An exposed strand with backbone groups available for hydrogen bonding, a neighbouring helix bearing a bulky tryptophan, and an acidic loop make up this site. A binder has to satisfy polar groups and cover greasy ones within the same small area. The target is an ACT domain-containing protein from unclassified Chloroflexota, and the binder is a nanobody.

Target sequence: MAEVDDWITVAIIPPWGPNTIQRLWSKLNDAGIESSTYLDQETGRVLLRVHASEVRRAQEIAAQVGP

Starting nanobody: QVQLVESGGGLVQAGGSLRLSCAVSGRTFYLPVFGWFRQAPGKEREFVAGIGLTPSTTYVADSAKGRFTISRDNAKNSVYLQMDSLKPEDTALYYCAASTIFSKRRVYEPSLYQYWGQGTQVTVSS

Every structure and binding effect here is computed, not measured. Numbering is sequential along each chain and follows no antibody scheme. Each variant is compared with its parent, the best design so far.

Of the nanobody's binding loops, CDR1 starts against target T37 and V46, CDR2 covers the helix at target W25, and CDR3 pairs with target S35 and T37 beside the acidic E34.

What do I101→Y and F102→R do together in CDR3? In the parent, I101 rests against target W7 and E34, while F102 contacts target W25 and N29 and pairs its backbone with S35. Predicted binding is weaker. No reliable pose emerges, and the effects of the two mutations cannot be separated.

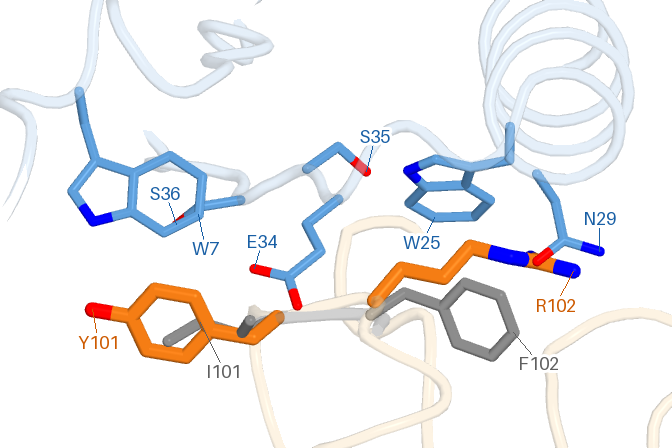
I101→Y and F102→R near target W7, W25, N29 and E34, with old side chains gray, new ones orange and target residues blue. Each close-up shows one of several predicted models, with close polar atoms joined by dashes; the description keeps to bonds found in a majority of the models.

How does Y30→N fare in CDR1? The tyrosine lies against target V46, and its backbone hydrogen-bonds to target T37. The variant scores below the parent. Its placement is uncertain, but a small polar amide probably covers the valine less well than a ring does.

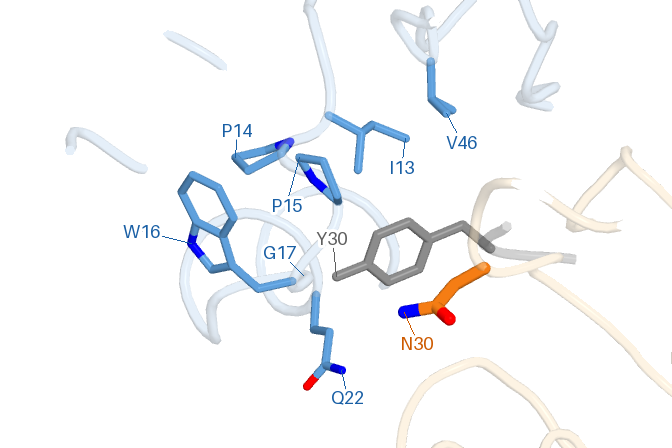
Y30→N with target P14, W16, Q22 and V46.

What about Y30→V, which replaces the same ring beside target V46 and T37 with a branched hydrocarbon? This mutation is predicted to be damaging. There is no dependable pose to inspect, though the result suggests that hydrophobicity alone cannot substitute for tyrosine's reach or shape.

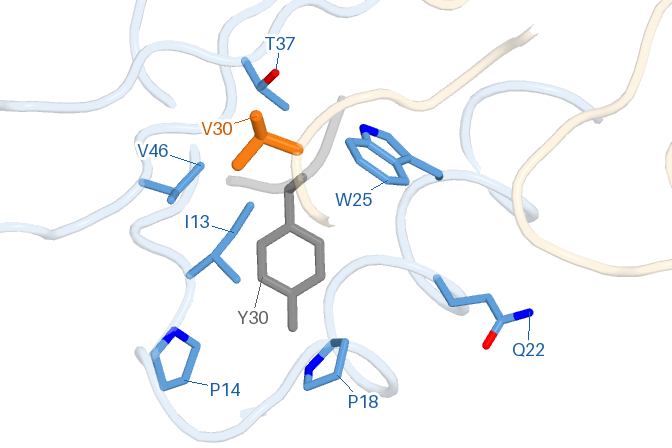
Y30→V with target P18, W25, T37 and V46.

What happens with F102→G? This removes the CDR3 ring that lies on target W25 and N29. Predicted binding is stronger, and the variant becomes the parent. Glycine keeps the backbone bond to target S35. Binder L53 now reaches target I21 and binder R105 forms a salt bridge with target E34, although binder I101 loses its contact with that glutamate. The backbone seems to be what matters here, and shedding the ring may let the loops settle more comfortably.

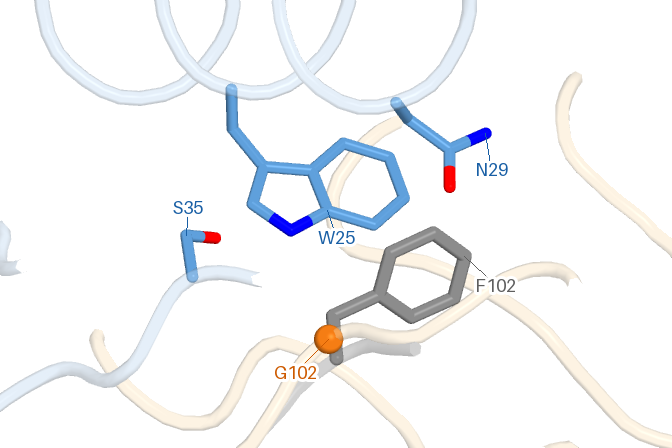
F102→G with target W25, N29 and S35.

Does L31→I make a difference? This CDR1 leucine has no consistent contact with the target. The variant scores above the parent and is carried forward. Isoleucine only grazes target T37, while binder K104 gains contact with target N29 and binder R27 leaves target L39. Branching nearer the backbone may adjust the loop, but the contacts do not clearly explain the gain.

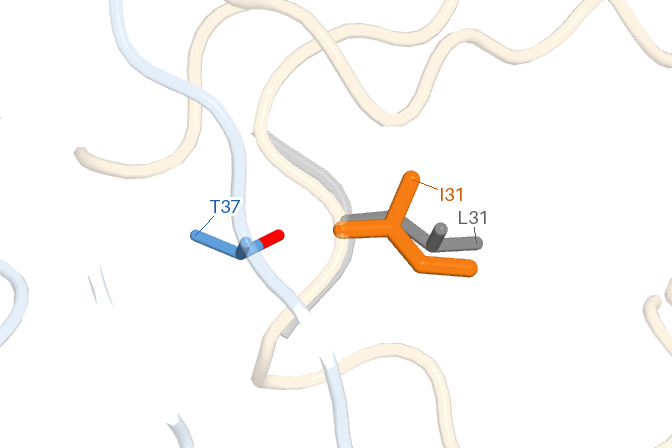
L31→I beside target T37.

What follows from combining I31→H with R106→G? The isoleucine brushes target T37, and the CDR3 arginine forms a salt bridge with target E34. Predicted binding is far weaker. The complex cannot be modelled with confidence. Losing the charge pair is a plausible cause, but the histidine could also contribute.

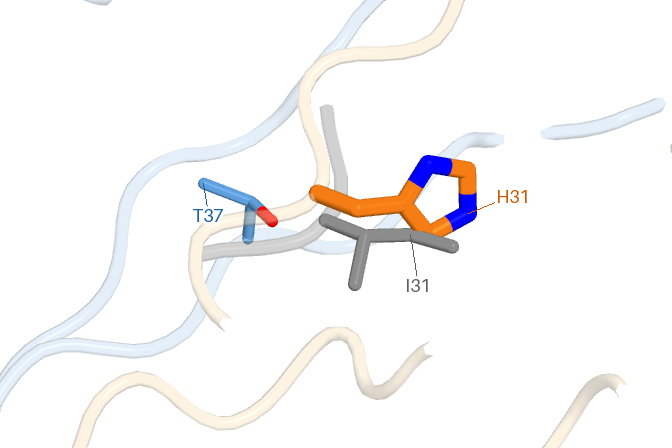
I31→H beside target T37.

How does CDR2 respond to L53→V? The leucine spans I21, Q22 and W25 on the target helix. The variant scores far below the parent. Valine reaches only the tryptophan, and binder T54 loses its hydrogen bond to target Q22. CDR1 also shifts, giving up contacts with target V46 and L39 and gaining one with P18. Leucine's length and shape appear to suit this stretch of helix.

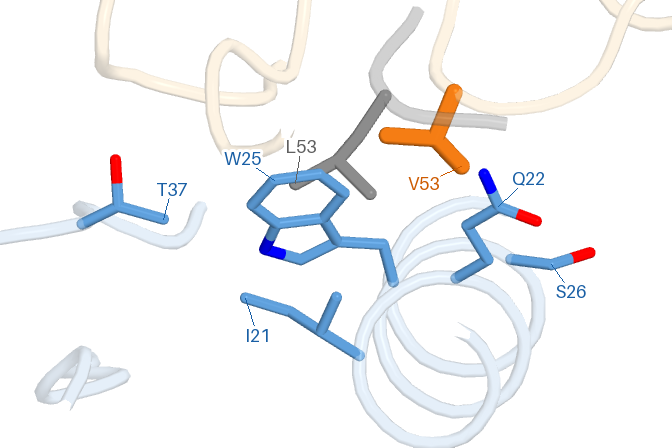
L53→V with target I21, Q22 and W25.

What is the effect of F29→L with S103→P? In CDR1, F29 touches target V46, and in CDR3, S103 sits against target E34 and hydrogen-bonds to it. The pair is predicted to be severely damaging. No trustworthy pose results. Proline lacks the hydroxyl and restricts the backbone, which may matter, though its share of the loss is unknown.

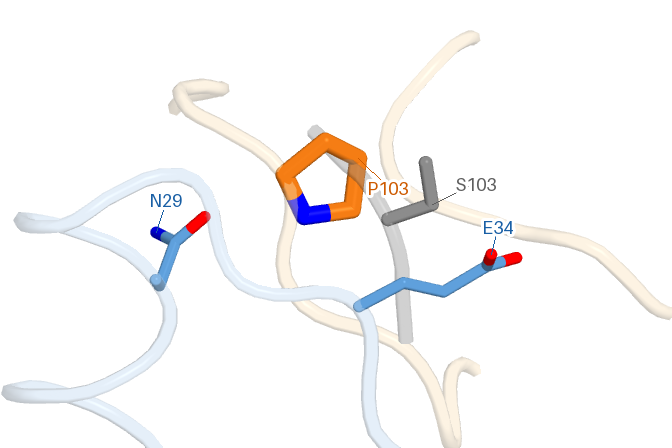
S103→P with target N29 and E34.

And R106→P on its own? This replaces the arginine that pairs with target E34. Predicted binding is much weaker. The variant has no well-defined pose. Both variants lacking this arginine fare poorly, which points to the salt bridge, although glycine and proline could each disturb the loop as well.

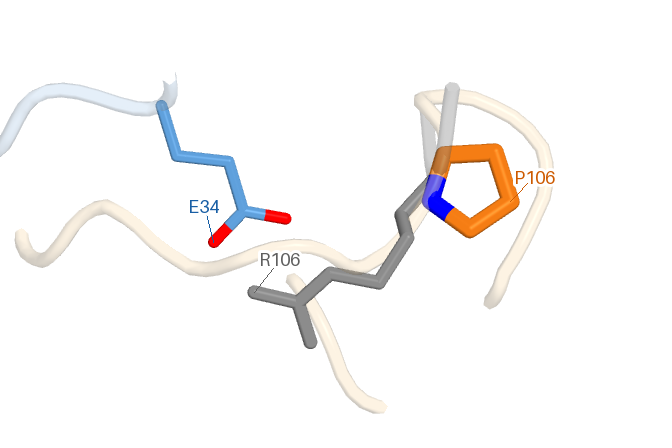
R106→P near target E34, with the variant laid onto the parent's pose.

Where do T100→Q and I101→H lead? The backbone of binder T100 bonds to target S36 and T37, and binder I101 leans on target W7. The variant scores below the parent. Glutamine keeps the backbone pairing and adds a bond to target T37, but has none to S36, while histidine still touches the tryptophan. Binder K104 gains a backbone bond to target N29, and binder S103 loses its bond to target E34. The exchange seems unfavorable, with neither mutation clearly responsible.

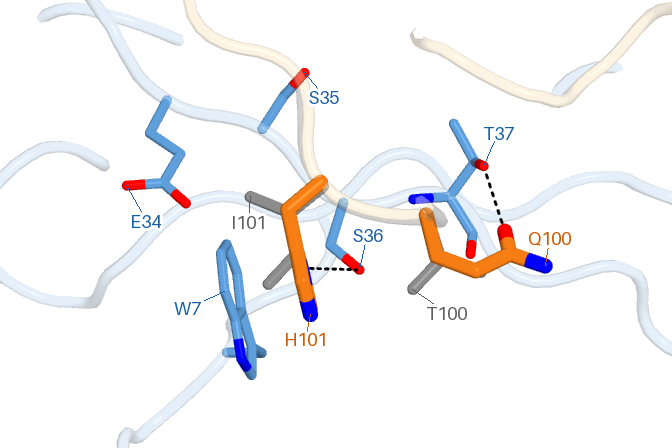
T100→Q and I101→H with target W7, E34, S36 and T37.

What does I101→F do alone? It puts an aromatic ring in place of the isoleucine against target W7. Predicted binding is far weaker. Without a credible pose the reason is tentative, but every variant with a ring here falls behind, suggesting that the space suits a compact aliphatic group.

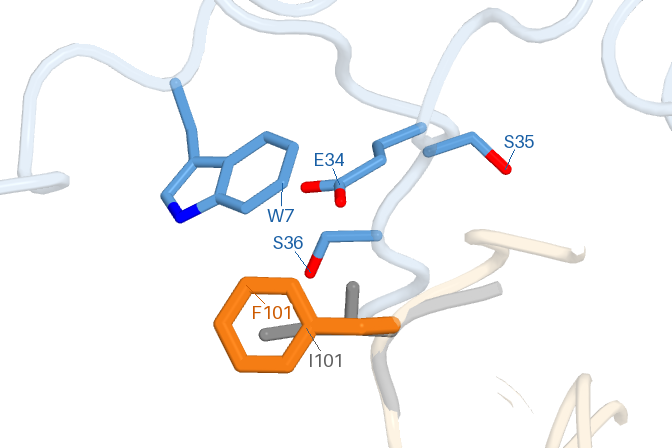
I101→F near target W7 and E34, with the variant laid onto the parent's pose.

How do Y30→N and S103→Y behave together? Binder Y30 now covers target L39 and V46 and bonds through its backbone to T37, while binder S103 bonds to target E34. The variant scores far below the parent. Its docking is unresolved. The asparagine was already unfavorable in an earlier parent, and a bulky tyrosine beside the glutamate may add to the cost.

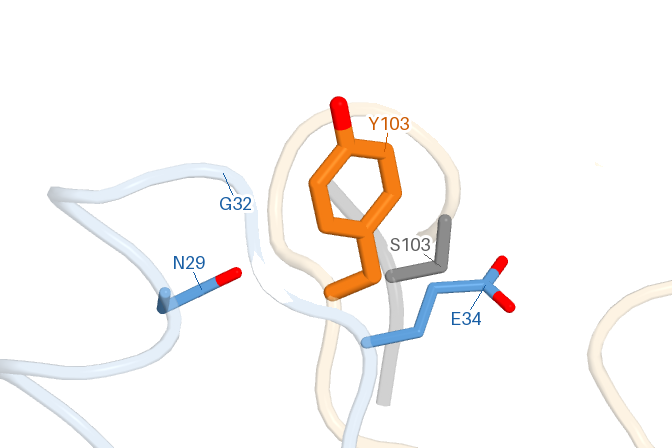
S103→Y with target N29, G32 and E34.

What comes of S103→T? The serine touches and hydrogen-bonds to target E34, and threonine offers a hydroxyl with an added methyl. Predicted binding is weaker. Threonine keeps the contact but loses the bond, perhaps because the methyl turns the hydroxyl away. Nearby, binder I101 regains contact with target E34, and binder K104 trades its bond to target D30 for one to N29.

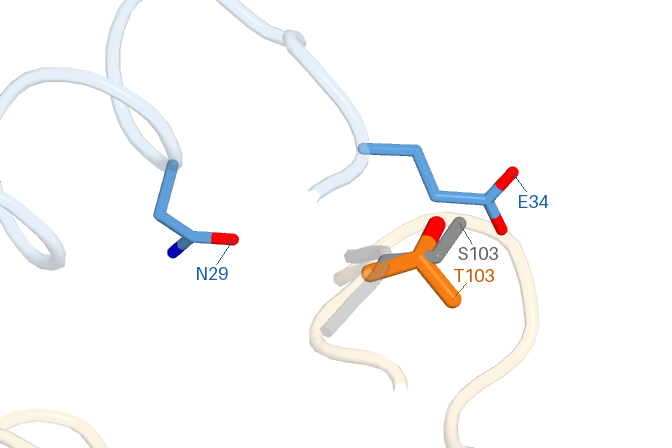
S103→T with target N29 and E34.

How does L53→Y compare with the parent? The leucine it replaces lies across target I21, Q22 and W25. The mutation is predicted to be highly damaging. Tyrosine touches the same residues, but binder T54 comes away from target W25, possibly displaced by the ring. Taken with the valine result, this suggests a close fit that neither a smaller nor a larger side chain reproduces.

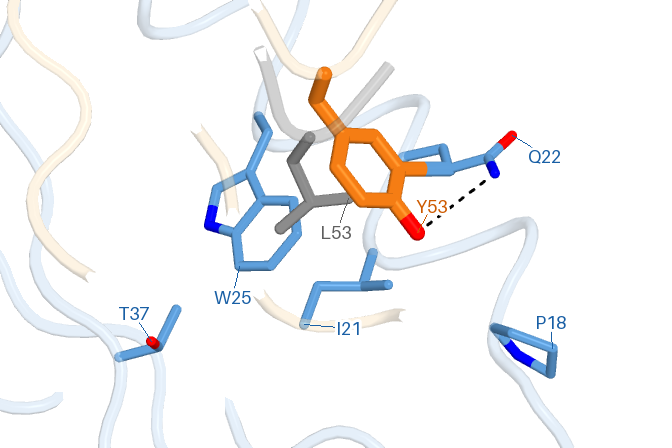
L53→Y with target I21, Q22 and W25.

What happens when P32→L accompanies T54→S? The CDR1 proline contacts target W25 and T37, and the CDR2 threonine touches target W25 and bonds to the backbone of Q22. Predicted binding is far stronger, and both mutations pass into the new parent. Leucine makes no stable target contact, and serine only skims target Q22, W25 and S26.

Elsewhere, CDR1 rearranges. Binder R27 bonds to target Q41, binder T28 meets target L39, and binder I31 takes over from Y30 in bonding through its backbone to target T37. Binder F29 leaves target V46, and binder Y30 leaves target L39. Removing proline may free the loop to lie differently, but neither mutation is tested alone.

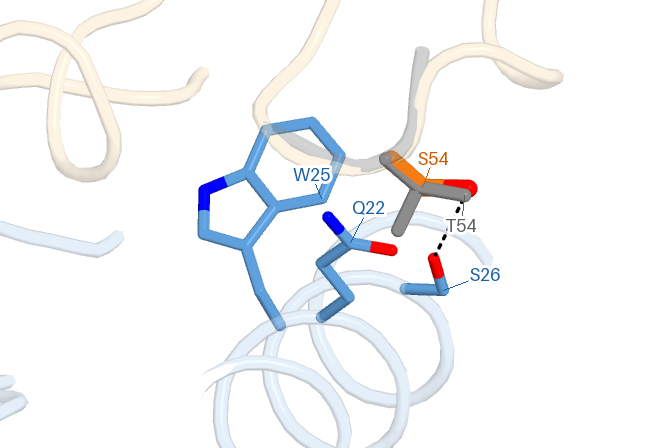
T54→S with target Q22, W25 and S26.

What does G52→D bring to CDR2? The glycine makes only glancing contact with target W25. The variant scores far below the parent. Aspartate lies against that tryptophan and hydrogen-bonds to it, but binder T57 loses its hold on the ring and binder K104 loses its bond to target D30. Fitting a charge into this tight spot probably costs more than the new bond returns.

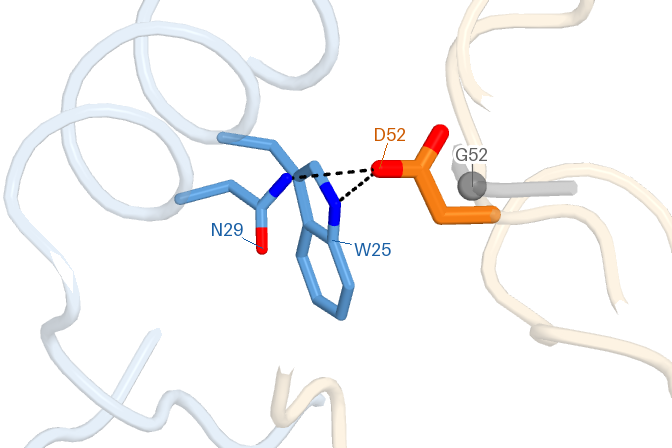
G52→D with target W25 and N29.

How is T57→I received? This CDR2 threonine rests on target W25. The mutation is predicted to be tolerated, scoring about level with the parent, and is not carried forward. Isoleucine keeps that contact and adds target S26, so either branched side chain appears adequate.

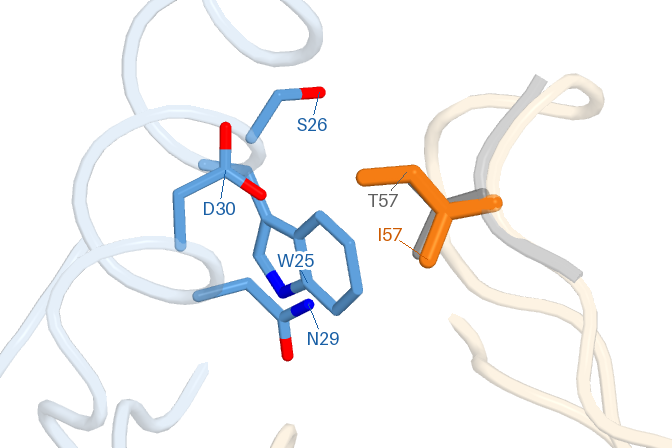
T57→I with target W25, S26 and N29.

What results from R27→N in CDR1? The arginine hydrogen-bonds to target Q41. Predicted binding is much weaker. Asparagine merely brushes target L39, and the loop largely reverts: binder F29 and Y30 recover their earlier contacts, while binder T28 loses target L39 and binder I31 loses target T37. Arginine's long reach may hold the newer arrangement in place.

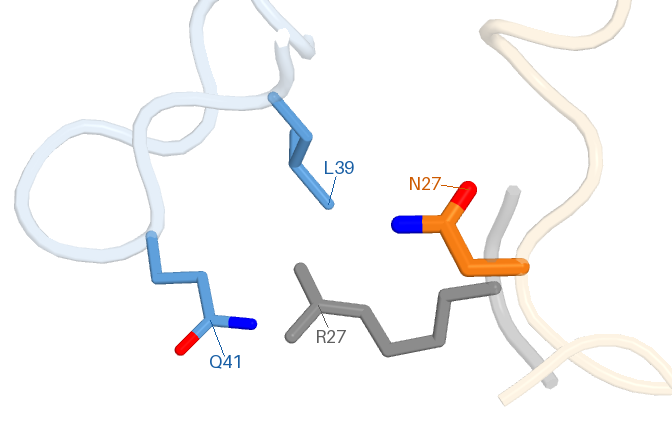
R27→N with target L39 and Q41.

The best design overall carries L31→I, P32→L, T54→S and F102→G. It scores far above the starting nanobody, and its interface is predicted with confidence.

Final sequence: QVQLVESGGGLVQAGGSLRLSCAVSGRTFYILVFGWFRQAPGKEREFVAGIGLSPSTTYVADSAKGRFTISRDNAKNSVYLQMDSLKPEDTALYYCAASTIGSKRRVYEPSLYQYWGQGTQVTVSS

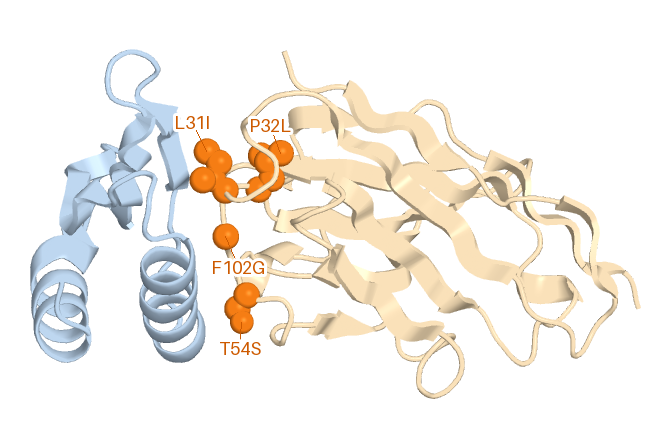
The final complex, with the target pale blue, the binder pale orange and side chains that differ from the start as orange spheres.

What, then, does this target want from a binder? The predictions favor backbone bonds to target S35 and T37, supplied by binder G102, T100 and I31, with glycine preferred to phenylalanine at 102. Around target E34 they favor the small hydroxyl of binder S103 and the positive charge of R106, with the compact I101 against target W7. On the helix, binder L53 fits target I21 and W25, and binder position 57 accepts threonine or isoleucine. In CDR1, they favor a long arginine at 27 reaching target Q41, tyrosine at 30 and isoleucine at 31 over target V46, and leucine at 32 together with CDR2's serine at 54.

The predictions disfavor rings at binder position 101, an acid at 52, valine or tyrosine at 53, smaller residues at 27 or 30, and replacements for S103 or R106. Added contacts alone are a poor guide, since the favored mutations make little side-chain contact when introduced and seem to act through how the loops sit.